Shaping a nanobody to a helical face of a DUF86 protein

How does a binder cover oily side chains when charged ones sit among them? Burying hydrocarbon is favourable, but burying a charge without a partner is costly. Our site, a mostly helical surface on a bacterial DUF86 domain-containing protein, poses both problems.

Target: MQPESKSLLHDVVRSIQSIRTFVHGRTFEQYKEDELLRSAVERKLEIIGEALNLLHKREPEVASALPDHRAAISFRNILIHGYSRVDHAIVWTVVTGRLEPLERAAKALLEAPEP

Starting nanobody: QVQLVESGGGPVEAGGSLRLSCAASGRTDSIDLMAWFRQAPGKEREFLSVLYWRIGSTSIADSVKGRFTMSRDPAKITVYLQMNGLKPEDTAVYYCAAVRNVWGVYGYYEEDFDDWGQGTQVTVSS

Numbering is sequential along each chain, with no antibody scheme. Every structure and binding outcome here is a computer prediction, and none is measured. Each round alters the parent sequence, meaning the best design so far. Changes always refer to the binder, whose three loops are CDR1, CDR2 and CDR3.

Do V102->P, Y106->R and G107->P, all in CDR3, make a better binder? Result: Yes, the model says they do. P102 keeps the valine's contacts with target T93 and V94, trading I90 for R98. R106 gives up the tyrosine's hold on target I78 and R85, while binder W103 gains a hydrogen bond to target D68. The prolines may stiffen the loop usefully, though no change is tested alone. This becomes the parent sequence.

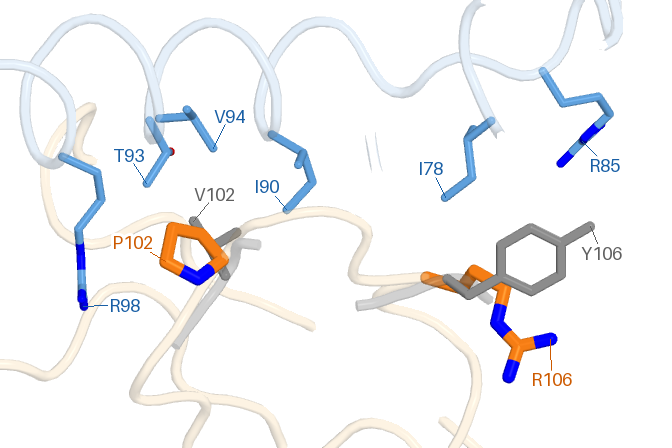
V102->P and Y106->R near target I78, R85, T93, V94 and R98, with old side chains gray, new ones orange and target residues blue. Dashes in these pictures mark polar contacts in a single prediction; a bond that most other predictions lack is treated as absent in the text.

Are W103->V and Y108->D in CDR3 favourable or unfavourable? Result: Strongly unfavourable for predicted binding. The variant cannot be placed reliably. W103 lies against target L45, A71, A72, F75, V94, R98 and L99 and hydrogen-bonds to D68, whereas Y108 only grazes target R85. Losing the large indole is the likelier cause, since valine can neither fill its space nor replace its bond.

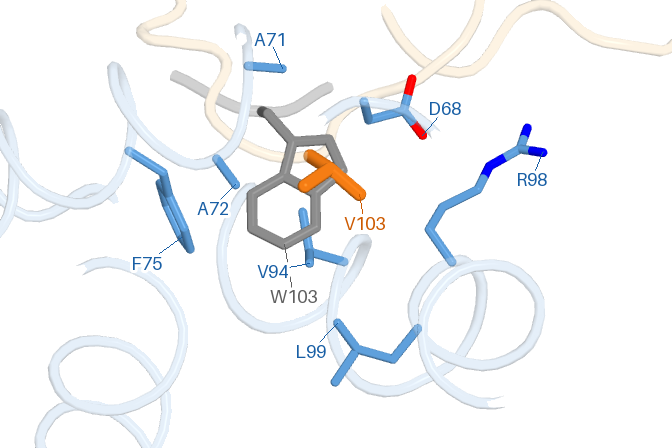
W103->V amid target D68, A71, A72, F75, V94, R98 and L99.

What happens to predicted affinity with D32->E in CDR1 and S57->H in CDR2? Result: It rises sharply. E32 preserves the salt bridge to target R98 and the contact with T93. H57 rests against target F28, which serine hardly reaches, and binder R54 gains hydrogen bonds to target T93 and T96. Covering the aromatic ring plausibly helps, but the longer acid may contribute too. Both changes enter the parent sequence.

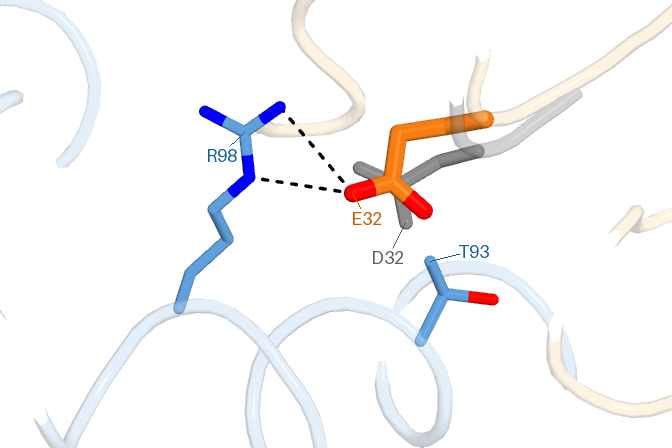
D32->E beside target T93 and R98.

Is the binder better with R54->Y and H57->I in CDR2 and G104->Y in CDR3? Result: No, it is predicted to be far worse. No trustworthy binding position emerges. The changes remove the arginine that bonds to target T93 and T96 and the ring that meets F28. They also put bulk where glycine skims target F75, I78 and I90. Any of these could be responsible.

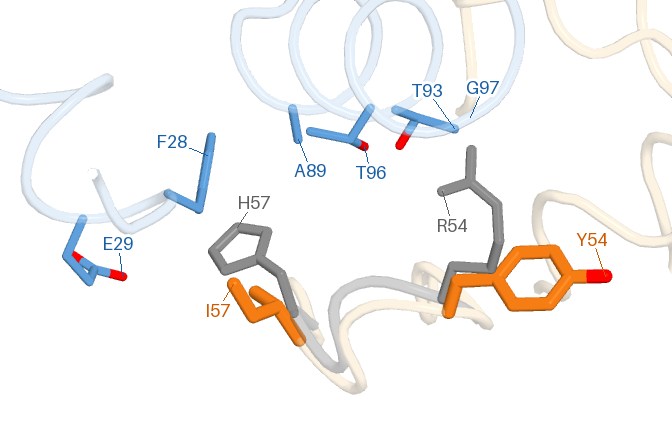
R54->Y and H57->I, laid onto the parent's pose, near target F28, A89, T93 and T96.

Do Y52->G and R54->L in CDR2, with N101->Y in CDR3, favour binding? Result: They are computed to be highly unfavourable. The model cannot settle on a complex. In the parent sequence, all three positions make hydrogen bonds: Y52 to target D87, R54 to T93 and T96, and N101 to D68. Replacing these polar partners together probably strips away too much.

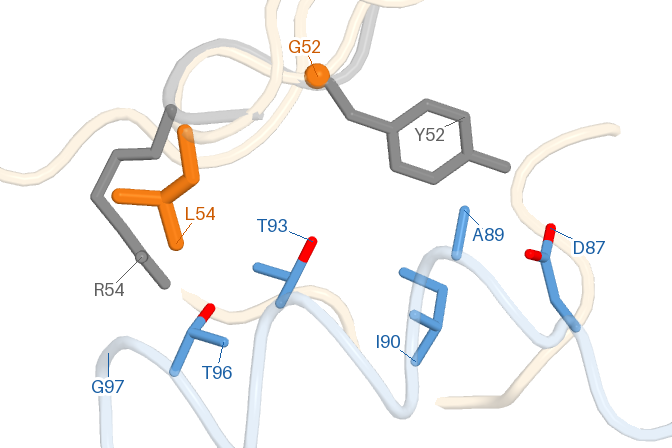
R54->L and Y52->G, laid onto the parent's pose, near target D87, A89, I90, T93 and T96.

How does predicted affinity respond to L33->M in CDR1 with P102->H and G104->Y in CDR3? Result: It falls steeply. L33 normally touches target I90, and P102 sits against target T93, V94 and R98. Two larger rings flanking binder W103 may crowd this region, but the variant's placement is too uncertain to tell.

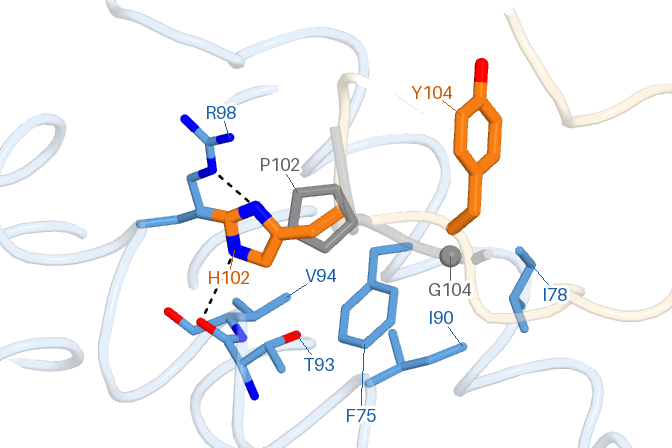
P102->H and G104->Y near target F75, I78, I90, T93, V94 and R98.

Do N101->K and P102->T in CDR3 improve the binder? Result: No, the prediction is much worse. K101 loses the hydrogen bond to target D68 and merely brushes R98, a like charge. T102 keeps none of proline's steady contacts. A new contact between binder R106 and target I78 evidently fails to compensate.

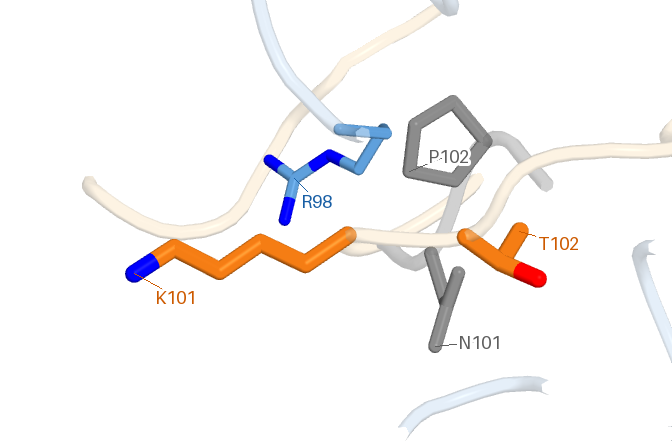
P102->T and N101->K near target R98, with the parent laid onto the new pose.

Favourable or unfavourable: Y52->F in CDR2 with R100->Q and P102->V in CDR3? Result: Very unfavourable in the model. F52 still covers target A89 and I90, but without a hydroxyl it cannot bond to D87. Q100 retains the backbone hydrogen bond to target R98, and V102 regains its original contacts. The missing hydroxyl is one suspect, although binder Y108 now bonds to target D87 and the proline is gone too.

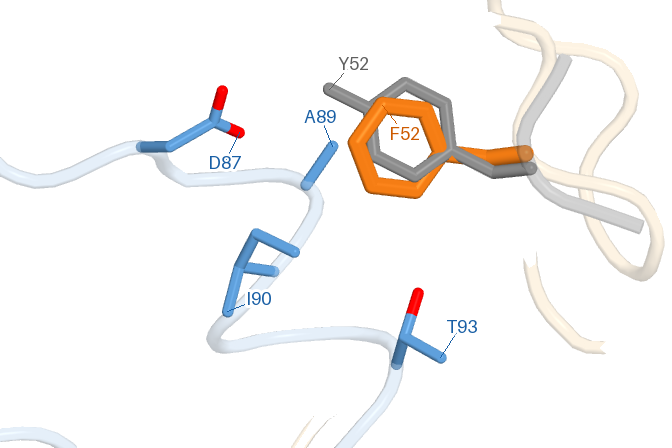
Y52->F beside target D87, A89, I90 and T93.

Which way does predicted affinity move with I55->V in CDR2 and P102->I in CDR3? Result: Far down. No dependable complex is found. I55 spans target F28, A89 and W92, and valine may be too short for that. Isoleucine at binder position 102 meanwhile removes proline's backbone constraint beside target T93 and V94. Staying hydrophobic does not guarantee a fit.

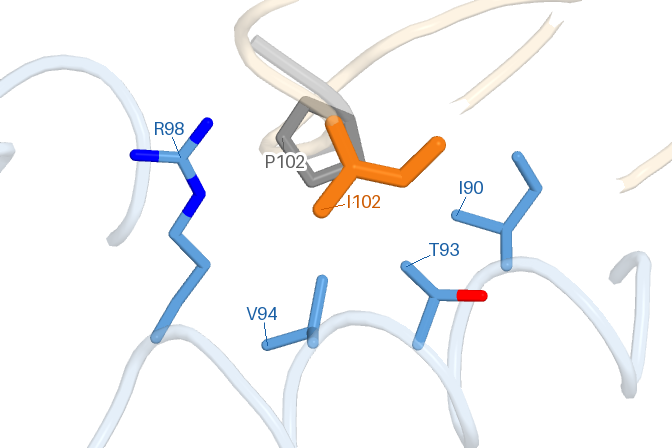
P102->I near target I90, T93, V94 and R98.

Do G104->P and V105->I in CDR3 give a better binder? Result: No, a far worse one by prediction. P104 makes only glancing contact with target F75 and I90, while I105 meets target I78 in place of I90. Binder R100 also loses its backbone bond to target R98. This suggests a shifted loop, perhaps because proline cannot adopt glycine's backbone angles.

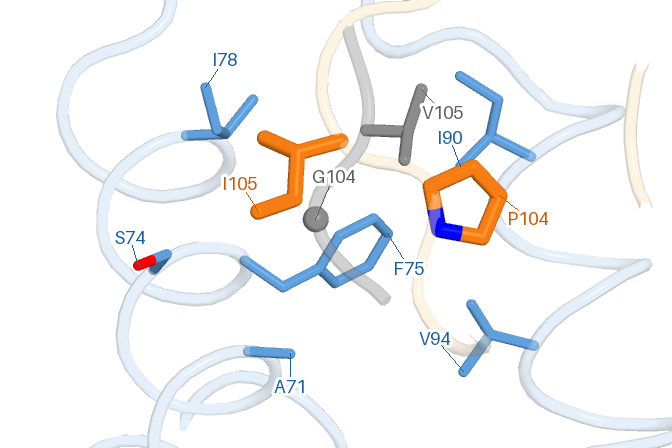
G104->P and V105->I near target F75, I78, I90 and V94, with the parent laid onto the new pose.

Are S30->G in CDR1 and V105->P in CDR3 favourable for binding? Result: They are predicted to be strongly unfavourable. G30 loses serine's faint contact with target R98, and P105 leaves target I90 for I78. Target R98 also loses its salt bridge with binder E32 and its hydrogen bond with binder R100. Those indirect losses may matter most.

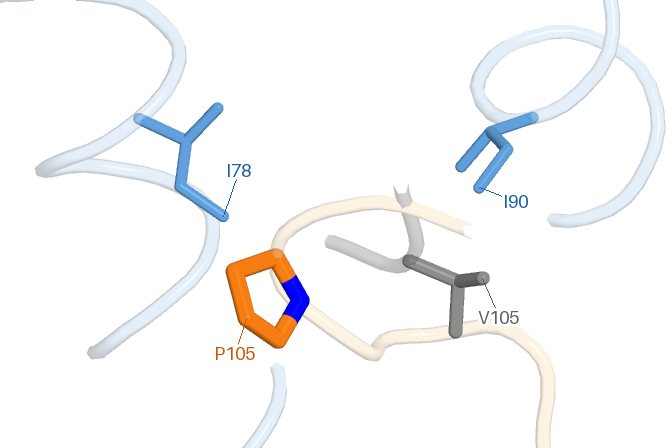
V105->P beside target I78 and I90.

What do R100->Q and G104->A in CDR3 do to predicted affinity? Result: It drops greatly. Q100 loses the backbone bond to target R98, A104 finds no lasting contact, and binder N101 lets go of target D68. Glutamine keeps that backbone bond in an earlier round, so alanine's added methyl may be what disturbs the loop.

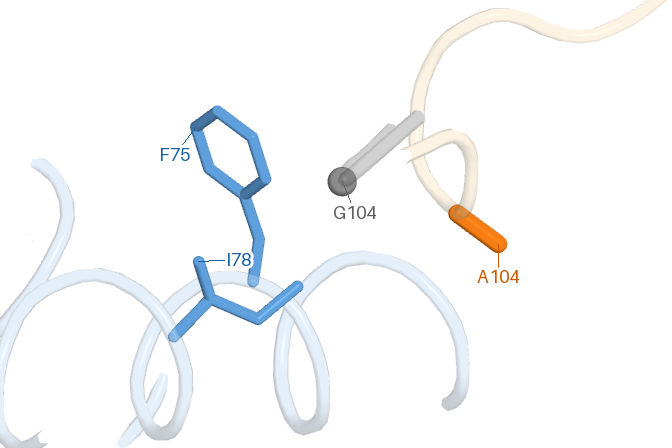
G104->A near target F75 and I78.

Is the binder improved by Y52->I in CDR2 and N101->P in CDR3? Result: No, it is modelled as far worse. I52 touches target A89 and I90 but offers D87 no hydrogen bond. P101 takes over the backbone bond to target R98, while binder R100 forms a salt bridge with target D68 and comes close to the like-charged R98. A new salt bridge need not mean a better interface.

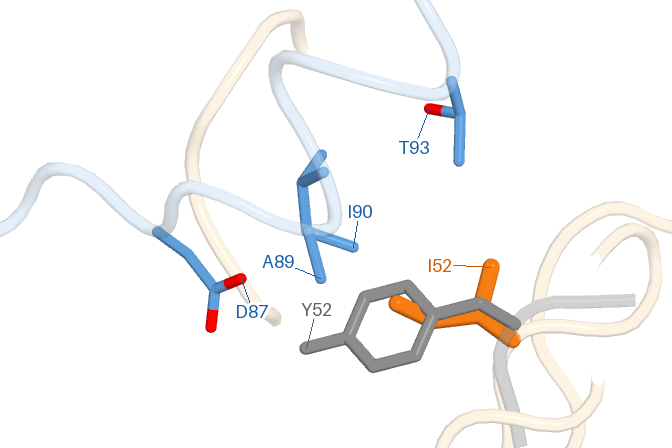
Y52->I beside target D87, A89, I90 and T93.

Do Y52->W in CDR2 and P102->Y in CDR3 help or hinder binding? Result: They hinder predicted binding severely. The model finds no convincing arrangement. Tryptophan replaces the tyrosine that bonds to target D87, and tyrosine replaces the compact proline against target T93 and V94. Either may be too bulky for its place.

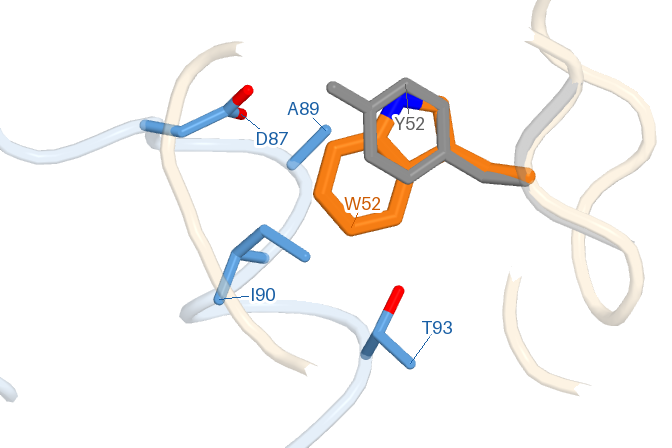
Y52->W, laid onto the parent's pose, near target D87, A89, I90 and T93.

How does predicted affinity change with W53->L and G56->N in CDR2? Result: It rises. Neither position holds a steady target contact before or after. Nearby, binder R54 trades its hydrogen bonds for packing against target T93 and approaches the like-charged R98. These contacts do not explain the gain, which might come from loop shape. The variant becomes the parent sequence.

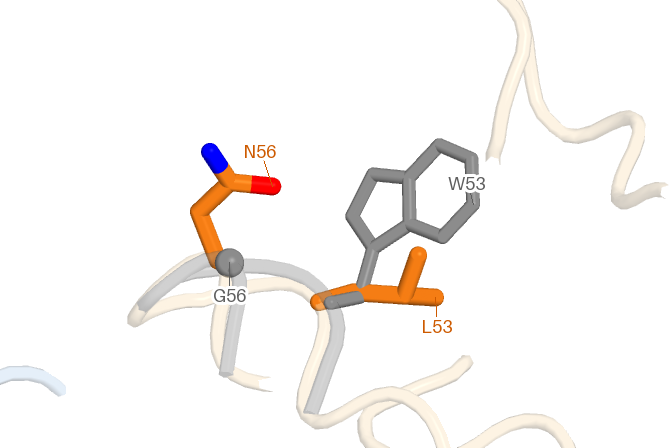
W53->L and G56->N, with no target residue close enough to draw.

Do I55->M and H57->F in CDR2 make a better binder? Result: No, the model makes it a worse one. M55 keeps target F28, A89 and W92 and adds T93, while F57 keeps F28 and adds A89. However, binder Y52 no longer presses against target D87. The wider hydrophobic coverage may come at the expense of that fit.

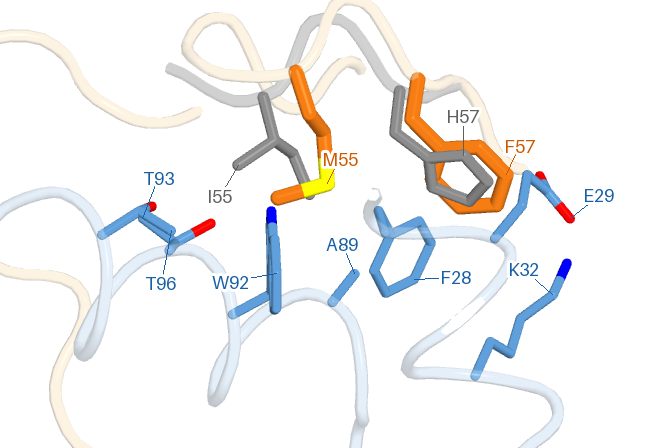
I55->M and H57->F near target F28, A89, W92 and T93.

Are R54->N in CDR2 and V105->A in CDR3 favourable or unfavourable? Result: Heavily unfavourable, as computed. Arginine lies along target T93, T96 and G97, where asparagine makes no stable contact. A105 scarcely reaches target I90, and binder I55 loses target F28. Both new side chains appear too short.

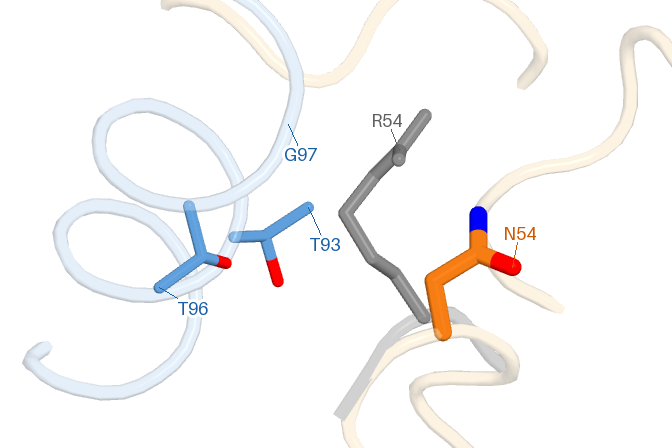
R54->N near target T93, T96 and G97.

What becomes of predicted affinity with Y52->V and I55->V in CDR2? Result: It falls a long way. V52 retains only target A89, and V55 only target F28. Binder S59 picks up a bond to target D87, but binder W103 loses its D68 bond and F75 contact. Shrinking CDR2 side chains seems to unsettle CDR3 as well.

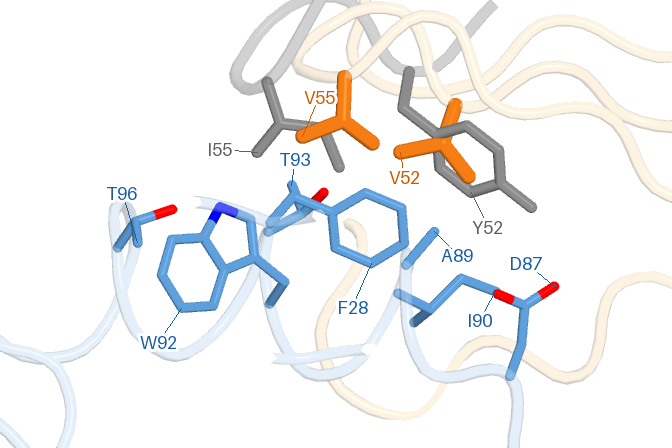
Y52->V and I55->V near target F28, D87, A89, I90 and W92.

The best design carries D32->E, W53->L, G56->N, S57->H, V102->P, Y106->R and G107->P. Its interface is confidently modelled, and its predicted binding is far better than at the start.

Final nanobody: QVQLVESGGGPVEAGGSLRLSCAASGRTDSIELMAWFRQAPGKEREFLSVLYLRINHTSIADSVKGRFTMSRDPAKITVYLQMNGLKPEDTAVYYCAAVRNPWGVRPYYEEDFDDWGQGTQVTVSS

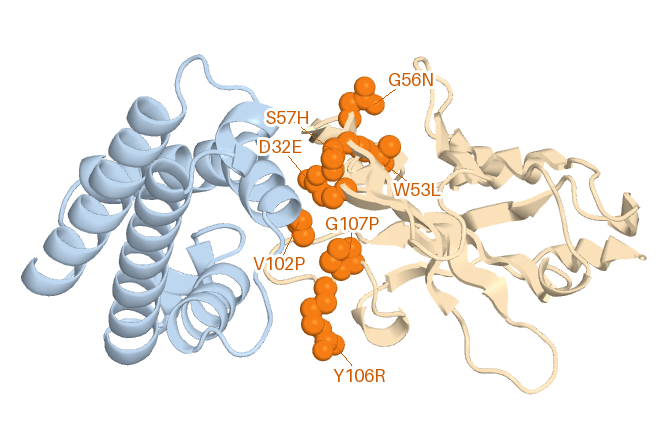
The final complex, target pale blue and binder pale orange, with side chains that differ from the start as orange spheres.

So what does this target want? Because changes come in groups, preferences at single positions are inferences. In CDR3, the predictions favor W103, covering the hydrophobic patch around target F75, V94 and L99 while bonding to D68. They favor compact P102 and G104 on either side, with V105 against target I90.

In CDR2, they favor Y52, with a ring for target A89 and I90 and a hydroxyl for D87. A long R54 lies along target T93 to G97, a branched I55 spans target F28, A89 and W92, and the H57 ring meets F28. Target R98 is best served by an acid at binder position 32 and a backbone hydrogen bond from R100.

The predictions argue against bulk beside binder W103, shortening side chains that reach the target, and removing the polar partners of target D68, D87 and R98. Extra contacts alone do not ensure better predicted binding.